# Covering the strands and loop of an Ig-like domain with a minibinder

The surface in question was a patch of beta strands, together with a neighbouring loop, on an Ig-like domain-containing protein from Eubacteriales. It offered hydrophobic side chains, several positive charges and backbone groups free to form hydrogen bonds.

Target sequence: MKILMKSVDMICLNSFDGAITPIKFRWCEDGQEPKIIRIDRILDQKTEKLAGNLMLVFTVQSIINNVERIFEMKYEVKSYKWYLYKL

Starting 90-residue minibinder: GKVDFRLVTVNGKTVPVLIEDEKLKKQAEKKAEEMWEMLGDDYDRDEYVLALVLVKDENGKDVLQTALFKKKDVENNSYLKFNKPIKIAN

Predicted structure:
Amino acid sequence: MKILMKSVDMICLNSFDGAITPIKFRWCEDGQEPKIIRIDRILDQKTEKLAGNLMLVFTVQSIINNVERIFEMKYEVKSYKWYLYKL
Amino acid sequence: GKVDFRLVTVNGKTVPVLIEDEKLKKQAEKKAEEMWEMLGDDYDRDEYVLALVLVKDENGKDVLQTALFKKKDVENNSYLKFNKPIKIAN
Repeated sequence: MKILMKSVDMICLNSFDGAITPIKFRWCEDGQEPKIIRIDRILDQKTEKLAGNLMLVFTVQSIINNVERIFEMKYEVKSYKWYLYKL
Repeated sequence: GKVDFRLVTVNGKTVPVLIEDEKLKKQAEKKAEEMWEMLGDDYDRDEYVLALVLVKDENGKDVLQTALFKKKDVENNSYLKFNKPIKIAN
């Protein structure tokens, strides 16, 4: 498992009750073409609060480079930014 | 299925707002086409609507973010039923 904390472009399904479901993101590894990664399954969702900063943490399953991976993504609520946290 | 709304957070709730600025409309349309391309065939424009949100980055610059909604949820939202969409006038 590798900690990246890299900013990504995420598309989320939103509901008016405030629920957020990440569905696809665009990820670019150094020196490579951007990849669109579908989130096939959300295995867990929790909230973290670090120094007053509210983050939603999603444990998800996707196919990356033809391999199924389970990894963490974080959503920073105050900035509306998504991060690929652990891969 | 063009995006006619952007989302803003009001009192801890995210609500769609009507985009009336023509420059923002063109930006929203371009961004929406990029996002629909990413979404692919799995997400039908007859069932989903894409909304854009203007947020501030760490330098205070406006950045467009995207939000996907089920069309049914937007049609059934009480803010839209009882009030006209919130307009952001410049």

All structures and effects described here came from computation, not experiment.

In the starting model, the binder's fourth strand paired with the target, its Leu68 making backbone hydrogen bonds to target Cys12 and Asn14. The binder's first helix laid Met35, Met38 and Leu39 over target Ile11, while its Pro16, Phe69 and second helix gathered around target Phe16. Each step was made on the best design so far, the current lead, and compared with it.

## Around target Phe16 and Ile11

The first step put methionine in place of the binder's Tyr43 and asparagine in place of its Phe69. Predicted affinity was essentially unaltered, and the starting design stayed. The loop methionine still lay against target Ile23, but the small, polar asparagine gave up the ring's packing on target Asn14, Ser15 and Phe16. The binder shifted, and new contacts, including its Phe82 with target Tyr80, may have compensated.

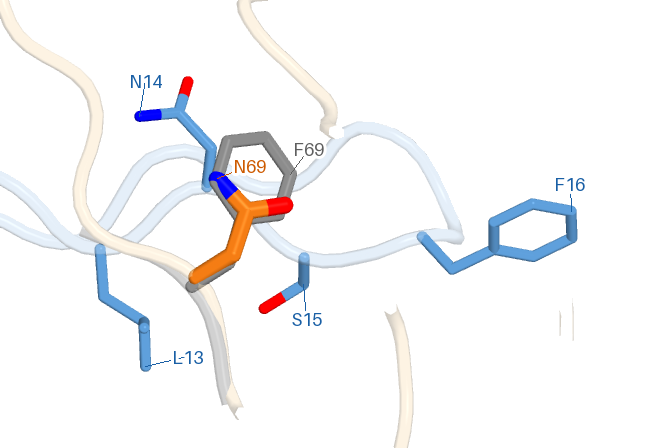
Asparagine (orange, new) in place of binder Phe69 (gray, old), with target Leu13, Asn14, Ser15 and Phe16 in blue. These views use one predicted model apiece and draw its polar contacts as dashes; the discussion ignores those that don't recur across predictions.

A variant with tyrosine in place of binder Met38 and leucine in place of Asp73 was predicted to perform far worse than the current lead. The flexible methionine had reached target Ile11, Phe25, Arg26 and Ile36, and the second-helix aspartate had touched target Phe16. The variant could not be placed reliably, so its new contacts were unknown.

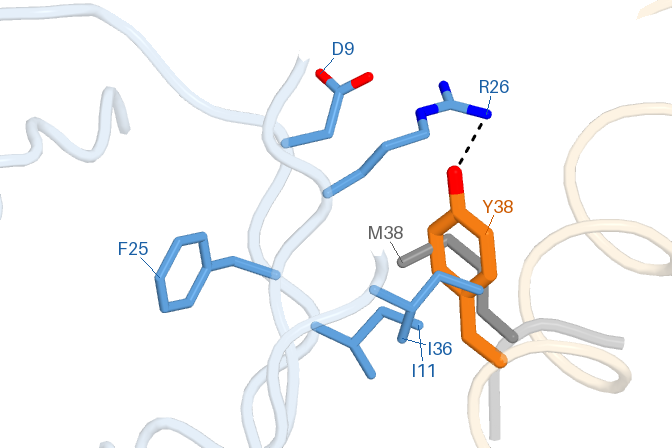
Tyrosine in place of binder Met38, with target Asp9, Ile11, Phe25, Arg26 and Ile36.

Valine in place of binder Asp42, with methionine in place of Phe69, pushed predicted binding sharply downward. The loop aspartate had formed a salt bridge with target Arg38, which valine cannot do, and methionine lacks the ring that had met target Phe16. Either loss could have mattered, but no dependable complex emerged.

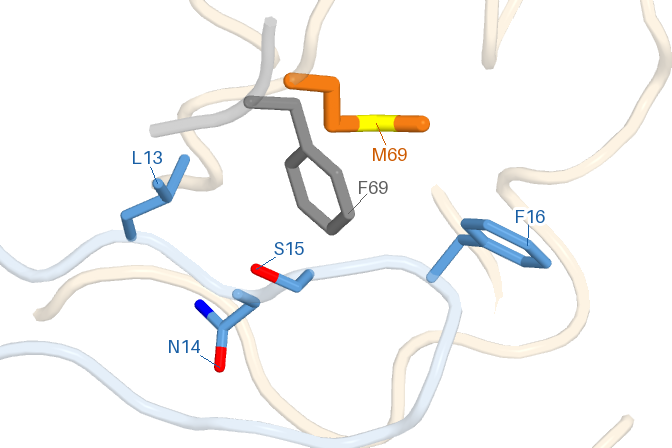
Methionine in place of binder Phe69, with target Leu13 through Phe16.

## The third strand and target Tyr80

Next came lysine in place of binder Val55 and glycine in place of Asn83. The computed consequence was stronger binding, and this became the current lead. Like the valine, the third-strand lysine rested on target Tyr80, while loop position 83 had no lasting contact before or after. A long, positively charged side chain can suit an aromatic ring, though the glycine may also have contributed.

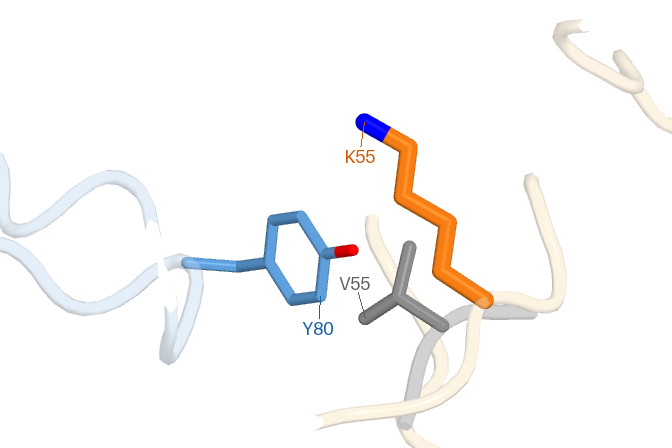
Lysine in place of binder Val55 beside target Tyr80, with the old binder laid onto the new pose.

With glutamate in place of binder Arg45 and valine back in place of Lys55, predicted affinity was compromised, so the lysine stayed. Valine still met target Tyr80, and loop position 45 remained off the interface, but binder Phe69 and Val74 lost target Phe16. New contacts, including a salt bridge from binder Glu34 to target Arg26, apparently fell short of compensating. This fitted a preference for lysine without isolating it.

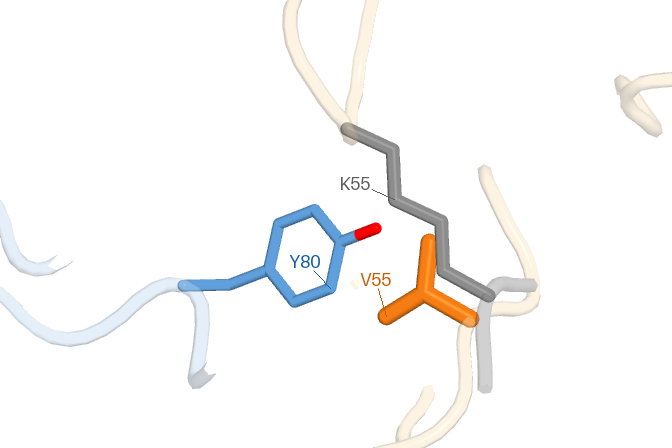
Valine in place of binder Lys55, beside target Tyr80.

## The margins and the patch at target Ile23

The variant with tyrosine in place of binder Leu64 was predicted to outperform the current lead, and replaced it. Neither residue at this fourth-strand position held a steady contact with the target. Elsewhere, binder Leu7 reached target Phe16, and binder Glu58 lost a salt bridge to target Lys78. The benefit was presumably indirect, perhaps through the binder's own packing.

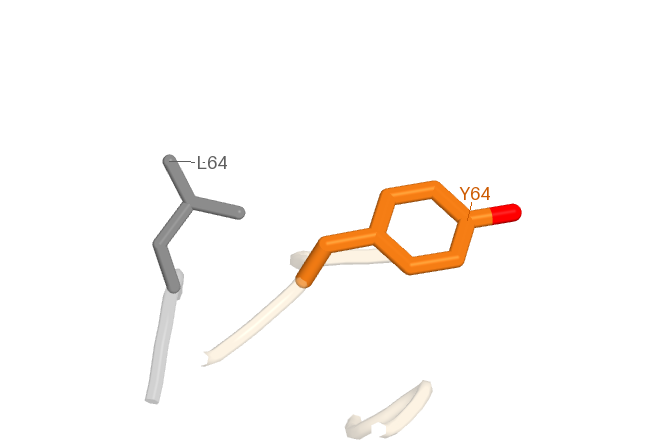
Tyrosine in place of binder Leu64, with no target residue close enough to draw.

Tryptophan in place of binder Leu39 and glutamine in place of Tyr43 drove modelled binding far down. The tryptophan kept leucine's contacts with target Ile11, Ile23 and Lys24, but the glutamine let go of target Ile23, and binder Met38 lost its backbone hydrogen bond to target Lys24. The bulkier ring may have nudged the helix, or the polar glutamine may have left a hydrophobic spot poorly covered.

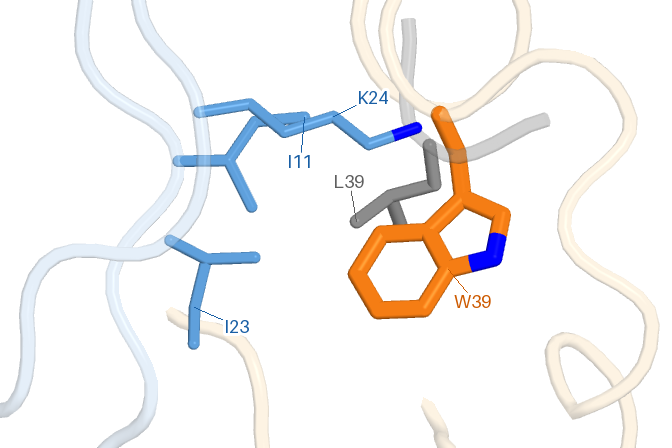
Tryptophan in place of binder Leu39, with target Ile11, Ile23 and Lys24.

The predicted consequence of isoleucine in place of binder Tyr79 and lysine in place of binder Leu80 was strengthened binding, and both were carried into the current lead. These loop positions had no stable target contact in either form. Binder Pro16 settled back against target Phe16, suggesting a small adjustment around that ring, though neither substitution could be credited alone.

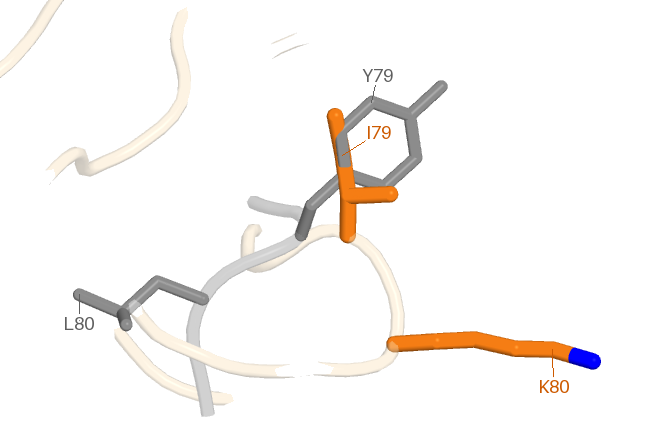
Isoleucine in place of binder Tyr79 and lysine in place of binder Leu80, with no target residue in range.

## The fourth strand and its neighbours

For phenylalanine in place of binder Met38 with alanine in place of Phe69, computed affinity was severely compromised. The new helix ring kept all of methionine's partners, but the alanine only grazed target Leu13, Asn14 and Phe16. Binder Leu68 also lost a hydrogen bond to target Asn14, and binder Leu39 left target Ile23. Thinner packing may have outweighed new backbone bonds to target Cys12 and Phe16.

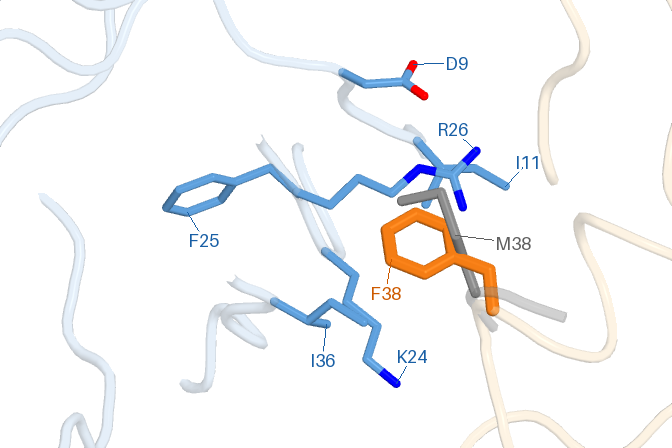
Phenylalanine in place of binder Met38, with target Ile11, Lys24, Phe25, Arg26 and Ile36.

A variant carrying lysine in place of binder Leu39 and leucine in place of Phe69 was expected to perform far worse than the current lead. It yielded no trustworthy bound structure. A charge would plausibly sit badly where leucine had covered target Ile11 and Ile23, but the ring facing target Phe16 was removed at the same time.

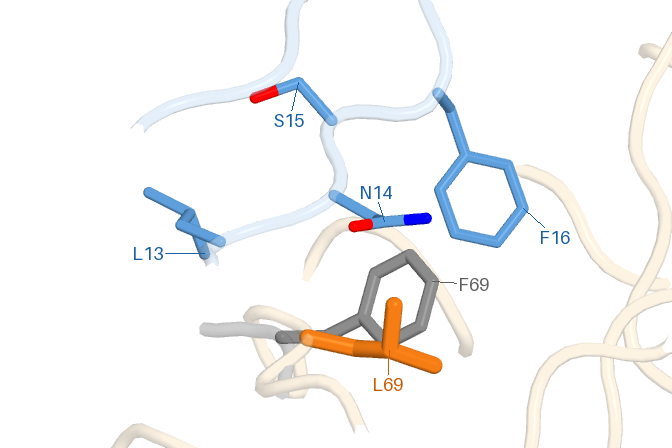
Leucine in place of binder Phe69, with target Leu13 through Phe16.

Alanine in place of binder Thr66 and glycine in place of Asn77 sent predicted binding steeply downward. Position 66, on the fourth strand, had no regular target contact either way. The asparagine had leaned on target Phe16, which glycine scarcely reached, and binder Leu7 and Thr14 lost that ring too. Glycine may have loosened the second helix, although its share of the loss was unclear.

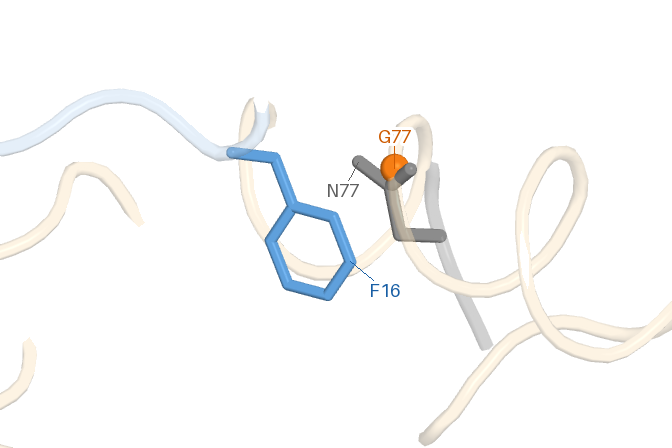
Glycine in place of binder Asn77, beside target Phe16.

Leucine in place of binder Phe69 was then tried alone, and the modelled result was greatly weakened binding. Leucine touched target Asn14 and Phe16 just as phenylalanine had, so the contacts did not explain the drop. A flat aromatic ring may have fitted this binding arrangement better; the earlier asparagine had been tolerated alongside another substitution and a shifted pose. This drop also meant that the Lys39 variant's result could not be pinned on its lysine.

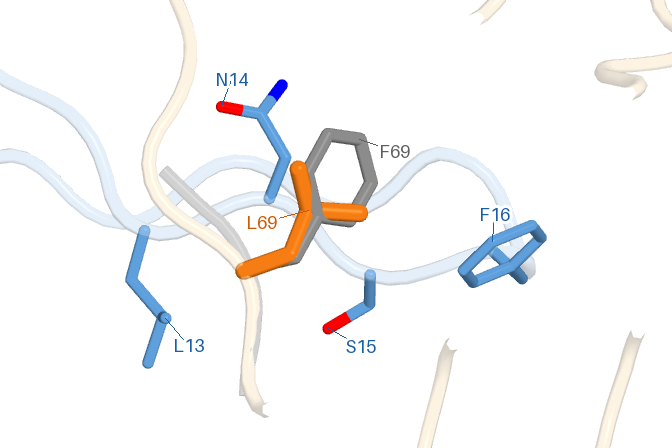
Leucine in place of binder Phe69, beside target Leu13, Asn14, Ser15 and Phe16.

With alanine in place of binder Thr66 and phenylalanine in place of Lys81, expected affinity was badly compromised. Neither the strand position nor the loop position engaged the target steadily, before or after. Yet the binder moved, its Pro16 and Asp73 leaving target Phe16 and its Leu39 leaving target Ile23, which suggested poorer coverage of both hydrophobic patches.

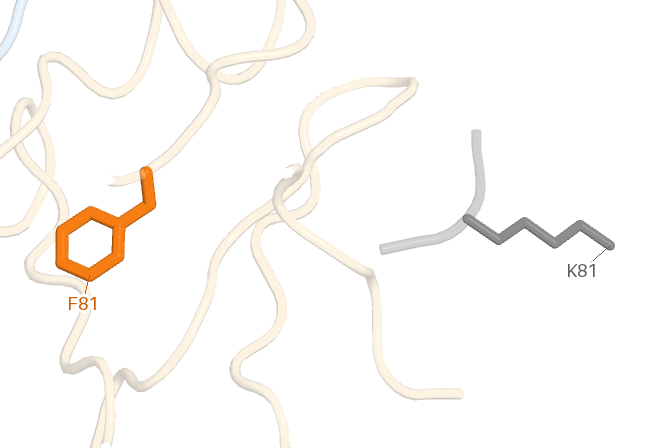
Phenylalanine in place of binder Lys81, with the old binder laid onto the new pose and no target residue in range.

The variant with methionine in place of both binder Leu68 and Phe69 fared far worse than the current lead in the predictions. Backbone pairing survived, and binder Met69 still reached target Phe16, but binder Met68 traded target Ile11 for Ile23. Binder Leu7, Leu39 and Lys70 lost their packing on target Phe16, Ile23 and Leu13, respectively. Side-chain shape seemed to matter here beyond hydrophobic character.

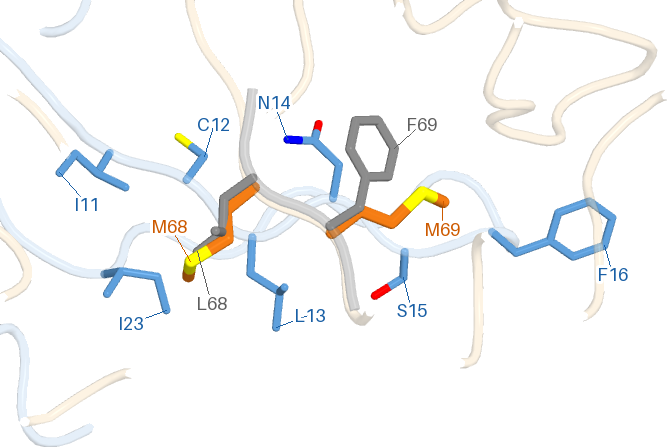
Methionine in place of binder Leu68 and Phe69, with target Ile11 through Phe16 and Ile23.

Glycine in place of binder Leu7, with glutamine in place of Phe69, pushed computed binding far lower. The first-strand leucine and the phenylalanine had both pressed against target Phe16. Removing one side chain and making the other polar probably uncovered that ring, but the modelled complex was too uncertain to show it.

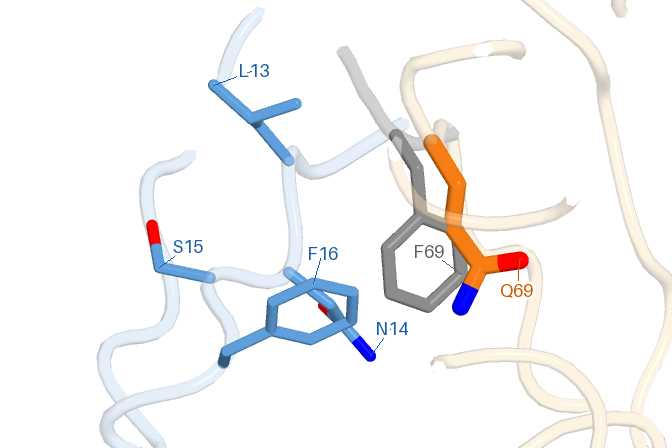
Glutamine in place of binder Phe69, with target Leu13 through Phe16.

The predicted consequence of alanine in place of binder Thr66, now alone, was much weaker binding. Neither residue kept up a target contact, but binder Leu39 lost target Ile23 and binder Lys70 lost target Leu13, while hydrogen bonds appeared to the backbone of target Cys12 and Tyr80. Threonine's branched side chain favours strands and may have braced this one. Its removal could have accounted for both earlier losses involving Ala66.

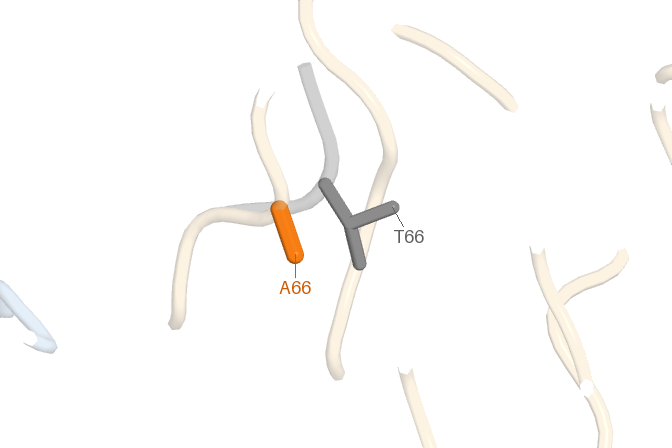
Alanine in place of binder Thr66, with no target residue near enough to draw.

## The helices and outlying loops

With leucine in place of binder Trp36 and asparagine in place of Ser78, modelled affinity was compromised. Neither the first-helix position nor the loop position had a persistent target contact in either design. Still, binder Leu39 and Tyr43 came away from target Ile23, and binder Pro16 from target Phe16. The large tryptophan may have supported the helix, though the pair left that unresolved.

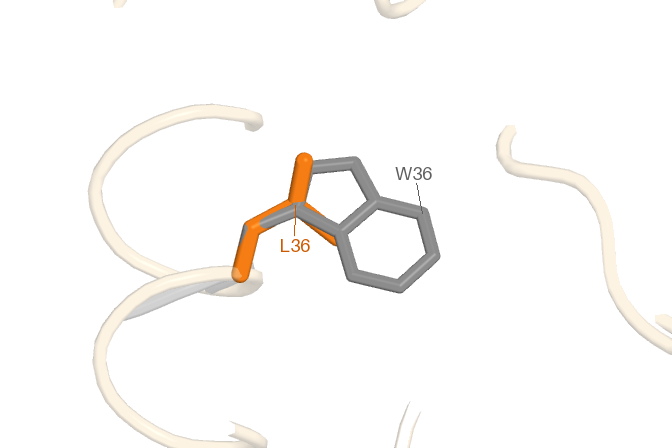
Leucine in place of binder Trp36, with no target residue in range.

The variant with glutamate in place of binder Asp4 was predicted to perform on par with the current lead, which was retained. The substitution preserved the charge at a loop position away from the interface, and no contacts changed.

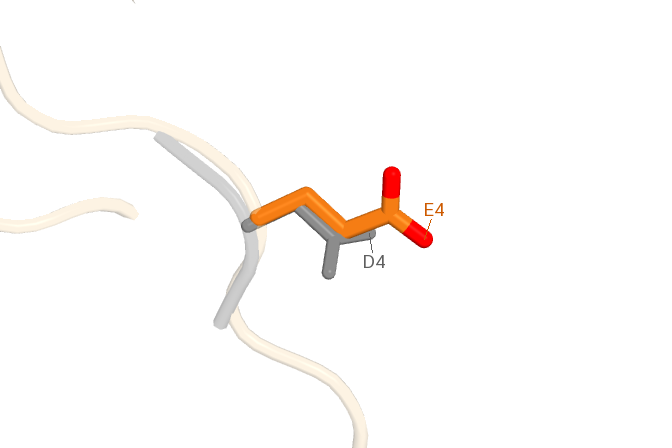
Glutamate in place of binder Asp4, with no target residue close enough to draw.

Serine in place of binder Leu39 and isoleucine in place of Asn77 pulled expected binding far downward. Small, polar serine would be a poor cover for target Ile11 and Ile23, and branched isoleucine might have strained the helix beside target Phe16. Without a reliable placement of the binder, both explanations remained conjecture.

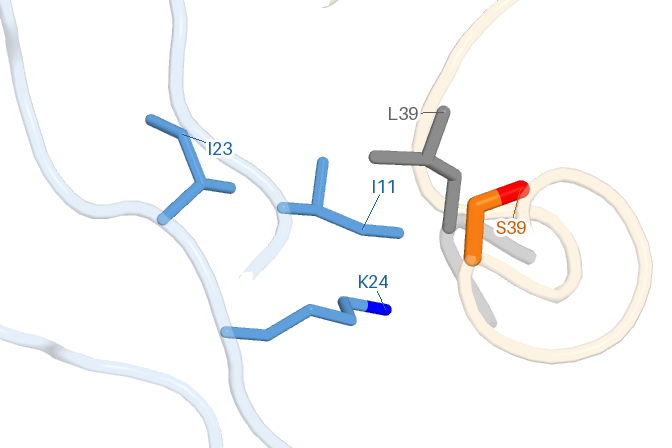
Serine in place of binder Leu39, with target Ile11, Ile23 and Lys24.

## The interface as a whole

The best design carried Lys55, Tyr64, Ile79, Lys80 and Gly83. Its interface was modelled with confidence, and it was predicted to bind far better than the start.

Final sequence: GKVDFRLVTVNGKTVPVLIEDEKLKKQAEKKAEEMWEMLGDDYDRDEYVLALVLKKDENGKDVYQTALFKKKDVENNSIKKFGKPIKIAN

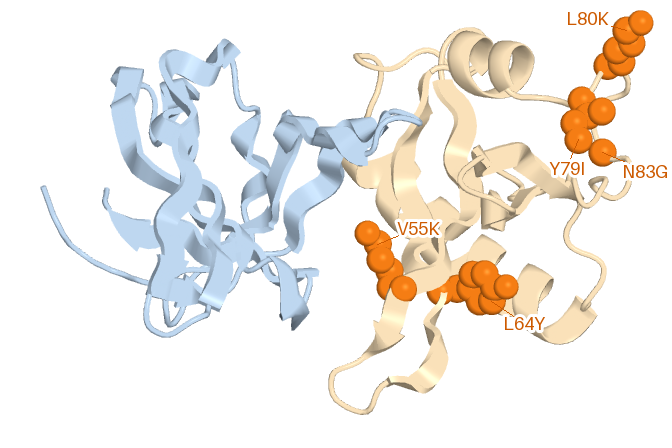
The final complex, with the target pale blue, the binder pale orange and the side chains that differ from the start as orange spheres.

The predictions favoured keeping the central interface and adjusting its surroundings. Of the retained substitutions, only Lys55 steadily touched the target, at its Tyr80, and only Tyr64 was shown to help alone. The central interface paired binder Leu68 with the backbone of target Asn14 and spread the hydrophobic binder residues Met35, Met38, Leu39 and Tyr43 across target Ile11 and Ile23. Acidic binder Asp42 met target Lys24 and Arg38, while binder Leu7, Thr14, Pro16, Phe69 and the second helix enclosed target Phe16.

The clearest predicted preferences were for aromatic phenylalanine over leucine at binder position 69 and for strand-friendly threonine over alanine at 66. The case for keeping binder Met38, Leu39, Asp42, Leu68 and Asn77 was less certain, resting on their contacts and on paired substitutions. Overall, the predictions favoured close packing around target Phe16 and Ile23, and generally disfavoured changes that loosened it, even when new hydrogen bonds came in exchange.